The target is a universal stress protein from Clostridia.

Target sequence: MITEKKEKILVLATAQRNALRLIDYGFSIALANDGELHILHIQKGNSVFDGRHTLKRLQELIDYGSRLGACIHVQCDMDVARCIGSFVEKEEITRVVMGESGQEENEKALSECDRILEVIPEEVRLHVVAREEVQLQRMIV

Starting binder sequence: SEEDFDRDLVEVVALFLENEQDDQVIEFLNTMSESEKRHLFKLFEKQTGNEEIRERFKKLFEESKSQ

The predicted pose of the binder on its target:
């Protein structure tokens, strides 16, 4: 058996429609490697009161992640990428799971995604999960 | 509304306690002002029916005041 280093998989759960899919992906990696599943949600601001519109999303993350045995982390910060980088180092994360950019085609979202990629240490394995927009339209008449 | 937010916040805190993530509740309290903490405490006492969960929150709330 491997006795050296426990895999710690971090799912970056932004306020995206794909959060549960990302959690599923992270869970499969954690299960395959007998590792820990961690979910990080960052609320921009100084407290939860600054992120009033996100509490329902957070409830969903806690409910879903906890049923899979994940540890859900919520941090408040104005600089999302810095917060992620610090969390990865502090918690000794070994793998990061994030969604593919471009779903929203927002210039600010693309810039933040690039910054996130820059702050993740090279030794940390990055998993970028592809979008499934085509499947989202199969309910069309 | 303010009432919907308050209810949702109490529910989030209760969910963390139910899932034994007391450290995350401490993190929330550490980002709050004293008036925000007192507001949350009052809401939690009114809305949470589970006595064990109420006592665990009360303990964390009191600890947050000492630091």
């Amino acid at each position: 058996m491997i006795t050296e280093k426990k895999e710690k998989i971090l799912v970056l759960a932004t306020a995206q429609r794909n959060a549960l899919r990302l959690i599923d992906y992270g869970f499969s990696i954690a299960l395959a490697n007998d590792g820990e599943l961690h979910i990080l949600h960052i609320q921009k601001g100084n407290s939860v009161f600054d992120g009033r519109h996100t509490l329902k999303r957070l409830q969903e993350l806690i409910d879903y992640g906890s049923r899979l045995g994940a540890c859900i982390h919520v941090q408040c910060d104005m600089d999302v990428a810095r917060c992620i980088g610090s969390f990865v180092e502090k918690e000794e994360i070994t793998r990061v799971v994030m969604g593919e950019s471009g779903q929203e085609e927002n210039e600010k979202a693309l810039s933040e995604c690039d910054r996130i990629l820059e702050v993740i240490p090279e030794e940390v394995r990055l998993h970028v999960v592809a979008r499934e927009e085509v499947q989202l339209q199969r309910m069309i008449v | 509304s303010e009432e919907d937010f308050d209810r949702d916040l109490v529910e989030v805190v209760a969910l963390f306690l139910e899932n034994e993530q007391d450290d995350q509740v401490i993190e929330f309290l550490n980002t709050m002002s004293e008036s925000e903490k007192r507001h949350l405490f009052k809401l939690f006492e009114k809305q949470t029916g589970n006595e064990e969960i109420r006592e665990r929150f009360k303990k964390l709330f009191e600890e947050s005041k000492s630091q």

All structures and binding effects here are predictions from computer models of the interface, not measurements.

## Trial 1: Glu2, Asp8 and Asn19

In the binder's first helix, Glu2 forms a salt bridge with target Arg52, and Asn19 hydrogen-bonds to target Ser66. Asp8 touches target Leu55, pairs with Lys56 and hydrogen-bonds to Gln59. What follows from alanine in place of Glu2, methionine in place of Asp8 and glutamine in place of Asn19?

Prediction: Binding is expected to be greatly impaired, and no reliable complex emerges. Removing the acids that face target Arg52 and Lys56 may be responsible. The starting design remains the template, the best design so far, on which each trial is built.

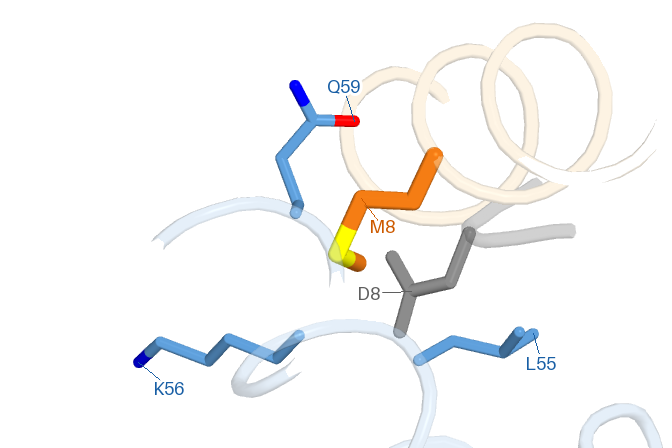
Methionine in place of Asp8 near target Leu55, Lys56 and Gln59, with the old side chain gray, the new one orange and target residues blue. In every panel, a dashed line is a polar contact in that particular model; the text counts only contacts that most of the models share.

## Trial 2: Phe28 and Glu36

The binder's Phe28, in helix 2, lies against target Val48 and Val74, while Glu36, in helix 3, touches target Phe49. How does the binder fare with methionine in place of Phe28 and asparagine in place of Glu36?

Prediction: It comes out behind the template, with an uncertain placement. Flexible methionine may cover the valines less well than a ring, though Asn36 could share the blame.

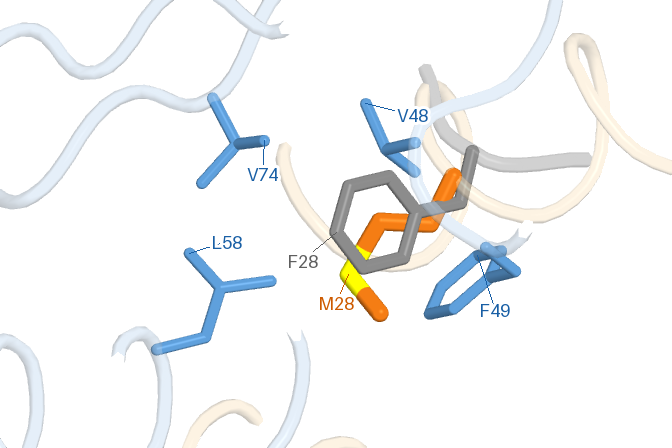
Methionine in place of Phe28, with target Val48, Phe49, Leu58 and Val74.

## Trial 3: Phe16

From helix 1, the binder's Phe16 reaches Ile62 on a target helix and Ile72 and Val74 on a target strand. What does leucine in place of Phe16 do?

Prediction: The change is expected to reduce affinity and is not kept. No dependable pose is found, but the smaller leucine plausibly cannot span helix and strand, a reach this version of the binder may need.

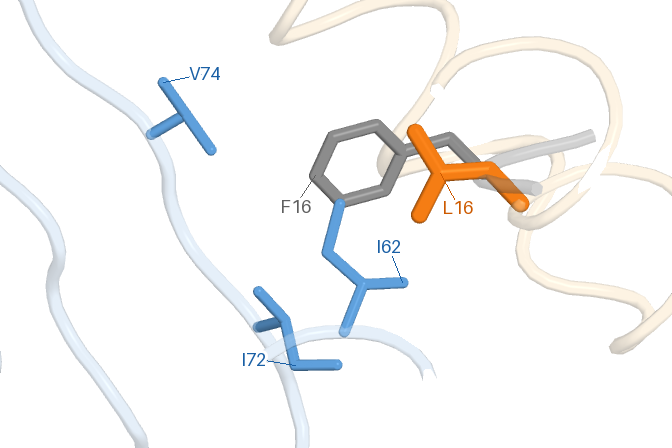
Leucine in place of Phe16, with target Ile62, Ile72 and Val74.

## Trial 4: Leu15

The binder's Leu15, in helix 1, rests on target Gln59 and Ile62. What is the effect of lysine in place of Leu15?

Prediction: Affinity is expected to be greatly enhanced, and this becomes the template. Lys15 keeps those contacts and adds a salt bridge to target Asp63. Its carbon chain probably stands in for leucine while its charged tip reaches the acid. Elsewhere, binder Glu27 gains a hydrogen bond to target Gln75, and binder Asn19 loses its bond to target Ser66.

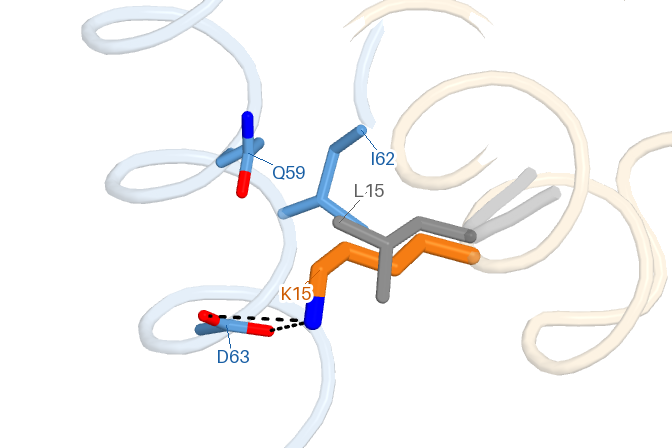
Lysine in place of Leu15, with target Gln59, Ile62 and Asp63.

## Trial 5: Asp8 and Met32

The binder's Asp8 engages target Leu55, Lys56 and Gln59, and Met32, in the loop after helix 2, touches target Phe49. What happens with lysine in place of Asp8 and phenylalanine in place of Met32?

Prediction: The pair is predicted to destabilize the complex severely and is dropped. Phe32 touches target Val48 as well as Phe49, but Lys8 retains only Leu55, and binder Gln21 and Gln24 lose contacts with the target strand. A positive charge facing target Lys56 is a likely cause, though it is not tested alone.

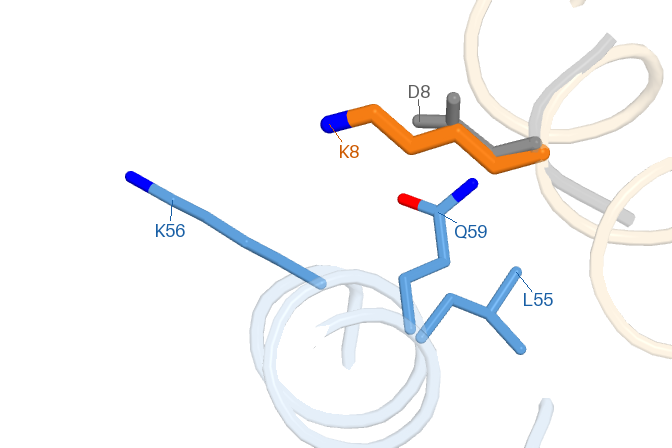
Lysine in place of Asp8, with target Leu55, Lys56 and Gln59.

## Trial 6: Lys15, Phe16 and Gln24

The binder's Lys15 pairs with target Asp63, Phe16 covers target Ile62, Ile72 and Val74, and Gln24, in helix 2, hydrogen-bonds to the backbone of target Val74. What comes of alanine in place of Lys15, asparagine in place of Phe16 and methionine in place of Gln24?

Prediction: The variant falls far behind the template and has no convincing pose. Each change could contribute: alanine cannot form the salt bridge, asparagine brings a polar group to a hydrophobic patch, and methionine lacks the hydrogen-bonding amide.

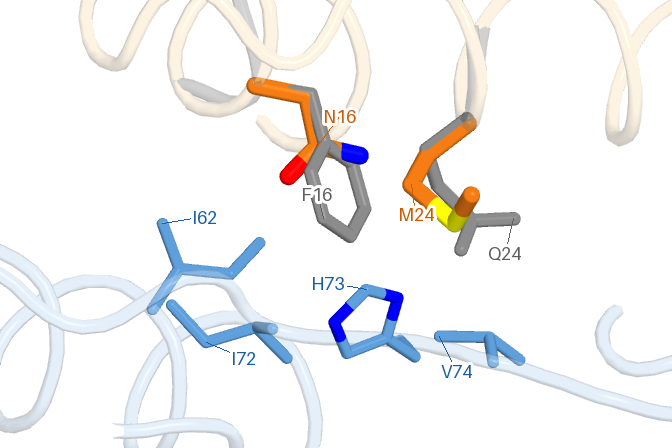
Methionine in place of Gln24 and asparagine in place of Phe16, overlaid on the template's pose, with target Ile62, Ile72, His73 and Val74.

## Trial 7: Glu11 and Lys15

In helix 1, the binder's Glu11 touches target Gln59, and Lys15 contacts target Gln59, Ile62 and Asp63. How does binding respond to arginine in place of Glu11 and phenylalanine in place of Lys15?

Prediction: A large drop in affinity is expected, so the template stands. The docking is uncertain, but phenylalanine cannot pair with target Asp63, and two bulky side chains may crowd target Gln59.

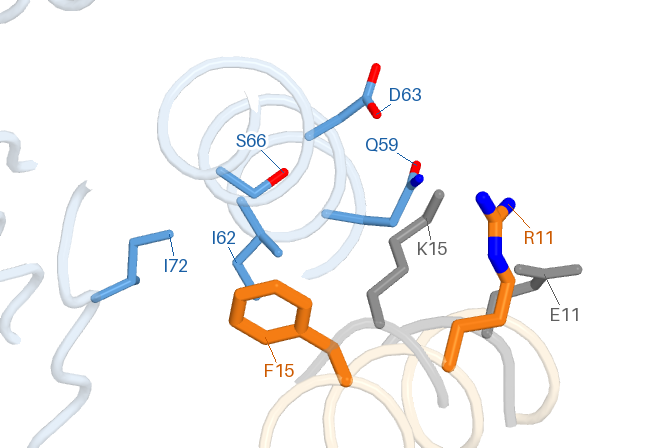
Phenylalanine in place of Lys15 and arginine in place of Glu11, with target Gln59, Ile62 and Asp63.

## Trial 8: Leu9 and Glu27

The binder's Leu9, in helix 1, sits against target Phe49 and Leu55, while Glu27, in helix 2, hydrogen-bonds to target Gln75. What results from methionine in place of Leu9 and alanine in place of Glu27?

Prediction: These changes are predicted to impair binding and are set aside. Met9 keeps target Phe49 but loses Leu55, and Ala27 makes no lasting contact. Thinner hydrophobic packing, the missing hydrogen bond or both could account for this.

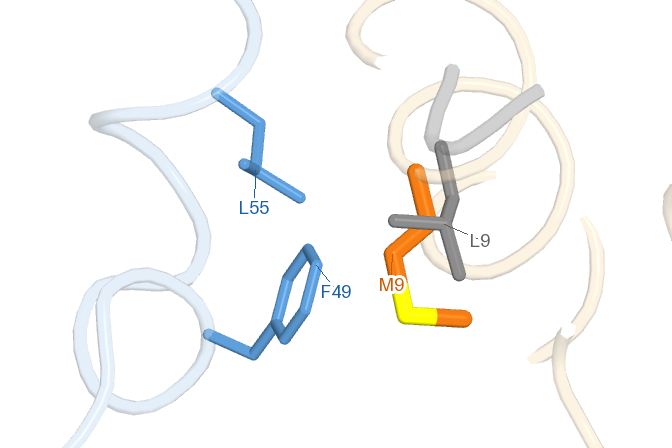
Methionine in place of Leu9, with target Phe49 and Leu55.

## Trial 9: Val12, Lys15 and Glu27

The binder's Val12, in helix 1, nestles against target Leu55, Leu58 and Gln59. Lys15 pairs with target Asp63, and Glu27 bonds to target Gln75. What about phenylalanine in place of Val12, asparagine in place of Lys15 and lysine in place of Glu27?

Prediction: Binding is predicted to be severely impaired, with no settled pose, and the template is unchanged. The ring may be too large for valine's site, and neutral asparagine gives up the salt bridge.

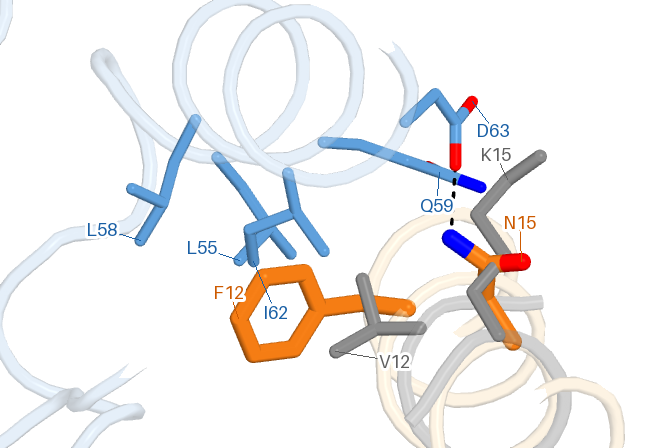
Phenylalanine in place of Val12 and asparagine in place of Lys15, with target Leu55, Leu58, Gln59, Ile62 and Asp63.

## Trial 10: Phe16

The binder's Phe16 still touches target Ile62, Ile72 and Val74. With Lys15 now beside it, what does leucine in place of Phe16 do?

Prediction: Affinity is expected to stay about the same, and the template keeps Phe16. Leu16 touches only target Ile62, and binder Val12 loses target Leu58 and Gln59. The contrast with trial 3 suggests that the Lys15 salt bridge makes the ring less necessary.

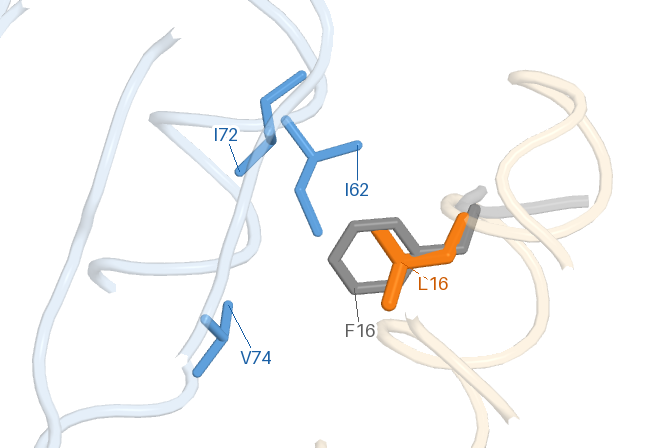
Leucine in place of Phe16, with target Ile62, Ile72 and Val74.

## Trial 11: Met32

The binder's loop residue Met32 leans on target Phe49. What is the effect of isoleucine in place of Met32?

Prediction: This single change is predicted to destabilize the complex greatly and is discarded. Without a trustworthy pose, contacts cannot explain why. Isoleucine branches close to the backbone, unlike methionine or the phenylalanine of trial 5, and may fit the loop poorly.

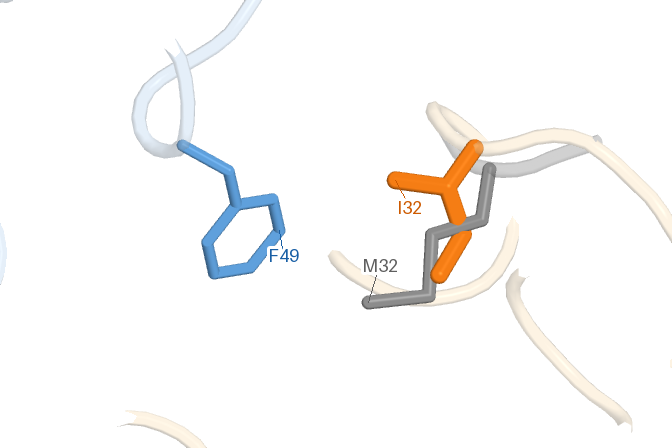
Isoleucine in place of Met32, overlaid on the template's pose, with target Phe49.

## Trial 12: His39 and Leu43

Neither His39 nor Leu43, in the binder's third helix, touches the target consistently. What follows from tyrosine in place of His39 and valine in place of Leu43?

Prediction: The pair is predicted to improve binding, and both changes enter the template. Tyr39 reaches target Phe49, while Val43 makes no regular contact. Binder Glu36 gains a hydrogen bond to target Ser47, while binder Val12 and Glu27 lose target Gln59 and Gln75, respectively. Aromatic packing is a plausible source of the gain, but an indirect effect of Val43 cannot be excluded.

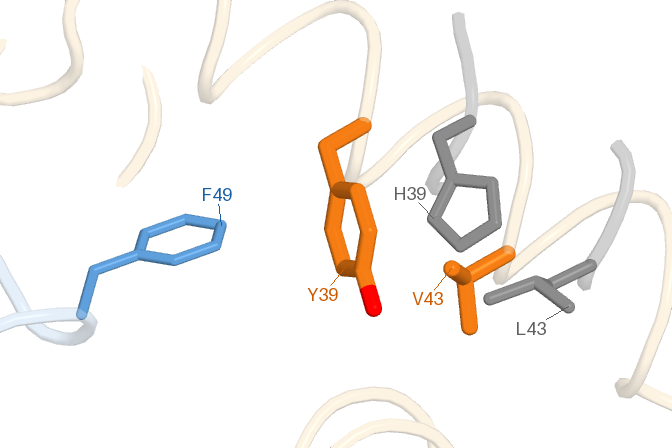
Tyrosine in place of His39 and valine in place of Leu43, with target Phe49.

## Trial 13: Glu2, Val12 and Asn19

Here the binder's Glu2 only grazes target Arg52, and Val12 touches target Leu55 and Leu58. Asn19 contacts target Ser66 and hydrogen-bonds to the backbone of Ala70. What happens with glutamine in place of Glu2, isoleucine in place of Val12 and serine in place of Asn19?

Prediction: The variant comes out level with the template and is not adopted. Gln2 hydrogen-bonds to target Arg52, Ile12 adds target Gln59, and Ser19 bonds to target Ser66. Binder Gln21, however, stops packing against target Cys71 and Ile72, so gains and losses may cancel.

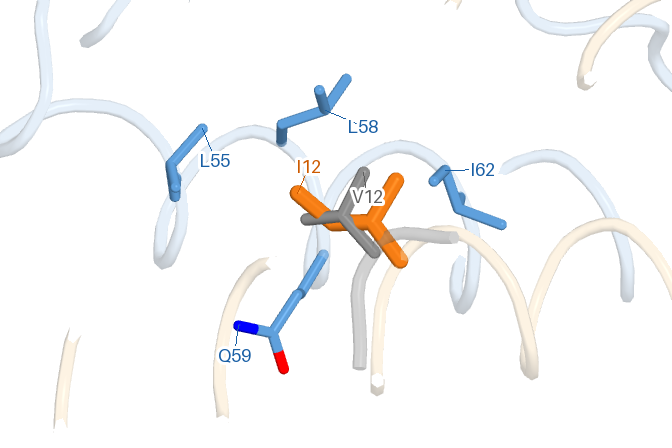
Isoleucine in place of Val12, with target Leu55, Leu58, Gln59 and Ile62.

## Trial 14: Phe16, Glu18 and Asn19

In the binder's first helix, Phe16 covers target Ile62, Ile72 and Val74, Glu18 has no stable contact, and Asn19 meets target Ser66 and Ala70. What results from leucine in place of Phe16, lysine in place of Glu18 and serine in place of Asn19?

Prediction: The combination is expected to enhance affinity and becomes the template. Leu16 touches only target Ile62, and Lys18 has no lasting partner. Ser19 and binder Gln21 hydrogen-bond to target Ser66, and binder Glu27 to target His73, though some strand contacts disappear. Similar bonds form in trial 13 without benefit, so contacts do not fully explain the gain. Lys18 might help through longer-range attraction to target Asp63.

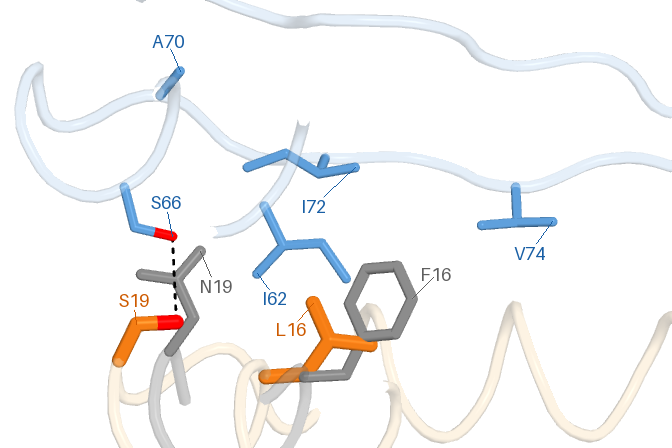
Leucine in place of Phe16 and serine in place of Asn19, with target Ile62, Ser66, Ala70, Ile72 and Val74.

## Trial 15: Lys15, Gln21 and Glu27

The binder's Lys15 pairs with target Asp63. Gln21, in a loop, hydrogen-bonds to target Ser66 and the Ile72 backbone, while Glu27 bonds to target His73 but lies near the like-charged Glu91. What comes of glutamine in place of Lys15, leucine in place of Gln21 and isoleucine in place of Glu27?

Prediction: The variant lands far behind the template, with no credible placement. Losing the salt bridge and hydrogen bonds probably outweighs any relief from charge repulsion.

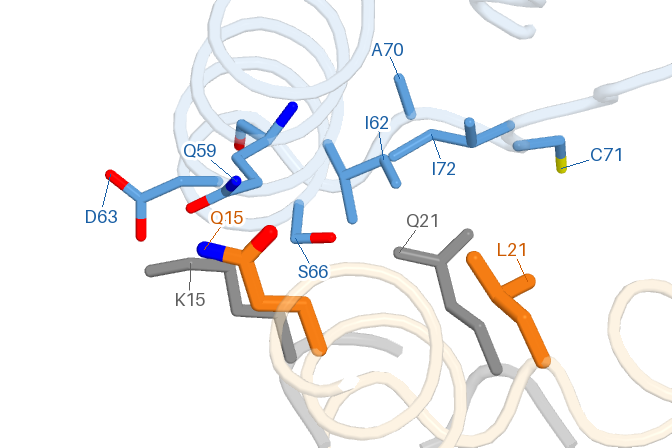
Glutamine in place of Lys15 and leucine in place of Gln21, with target Asp63, Ser66 and Ile72.

## Trial 16: Arg7, Asp8 and Thr31

The binder's Arg7 lies near the like-charged target Lys56, with which Asp8 pairs. Thr31, in helix 2, touches target Val48, Val74, Gln75 and Cys76. How does the binder fare with proline in place of Arg7, isoleucine in place of Asp8 and aspartate in place of Thr31?

Prediction: The complex is predicted to be strongly destabilized, its pose unresolved, and the template stays. Proline may disrupt helix 1, isoleucine cannot form the salt bridge, and aspartate brings charge to a largely nonpolar site.

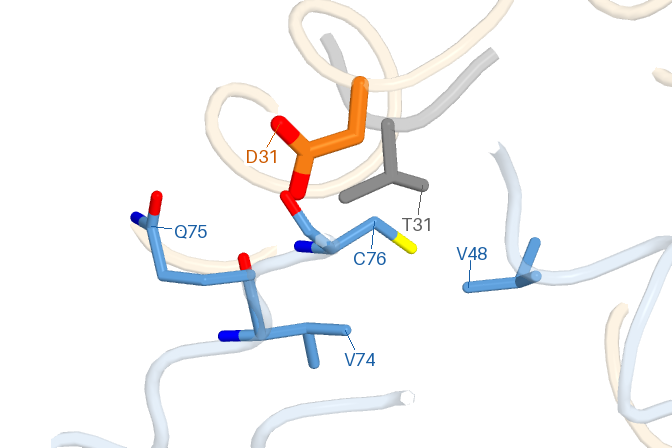
Aspartate in place of Thr31, overlaid on the template's pose, with target Val48, Val74, Gln75 and Cys76.

## Trial 17: Glu3

The binder's Glu3, early in helix 1, has no persistent target contact. What does alanine in place of Glu3 do?

Prediction: Essentially no change in affinity is expected, and the template is retained. Ala3 also stays clear of the target, so there is probably little to gain or lose.

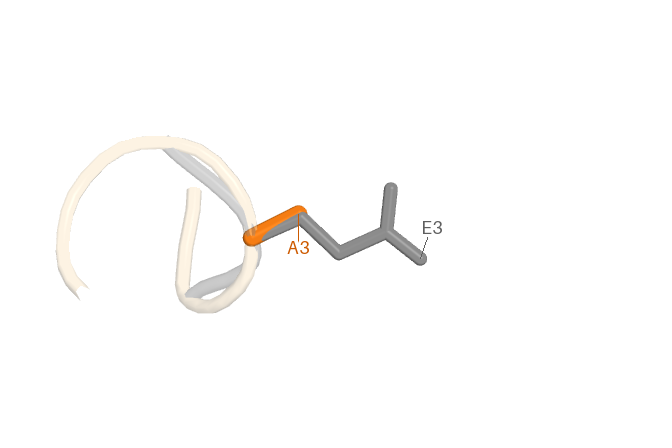
Alanine in place of Glu3, with no target residue close enough to be drawn.

## What the predictions favor

The best design comes from trial 14, carrying Lys15, Leu16, Lys18, Ser19, Tyr39 and Val43. Its modelled interface is confident, and it is predicted to bind far better than the starting design.

Final binder sequence: SEEDFDRDLVEVVAKLLKSEQDDQVIEFLNTMSESEKRYLFKVFEKQTGNEEIRERFKKLFEESKSQ

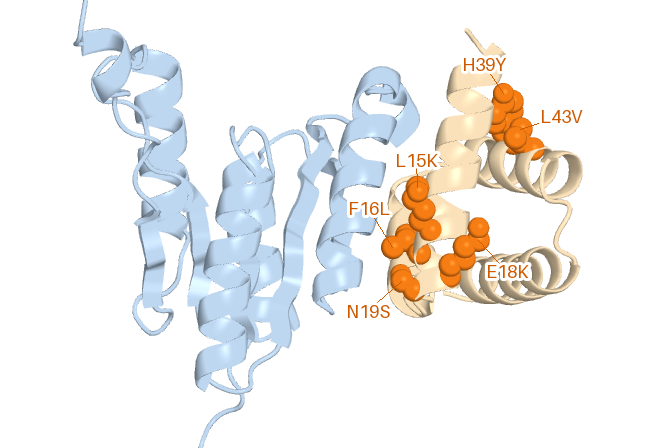
The final complex, with the target pale blue, the binder pale orange and side chains that differ from the start as orange spheres.

The predictions favor complementary charges along the target helix. The clearest case is binder Lys15 facing target Asp63, with binder Asp8 facing target Lys56 in support. Every variant that replaces either falls far behind, though always alongside other changes.

They also favor hydrophobic cover for target Val48, Phe49, Leu55, Leu58 and Val74, supplied by binder Phe5, Leu9, Val12, Phe28, Thr31, Met32 and Tyr39. With Lys15 present, binder position 16 accepts leucine or phenylalanine against target Ile62. At the polar edge, binder Ser19, Gln21 and Glu27 provide hydrogen bonds to target Ser66, the Ile72 backbone and His73.

The firmest thing to avoid in the binder is isoleucine at position 32. Combined changes also argue, less directly, against a positive charge at 8, a large ring at 12, a polar side chain at 16, nonpolar replacements at 21, 24 and 27, an acid at 31 and proline within helix 1.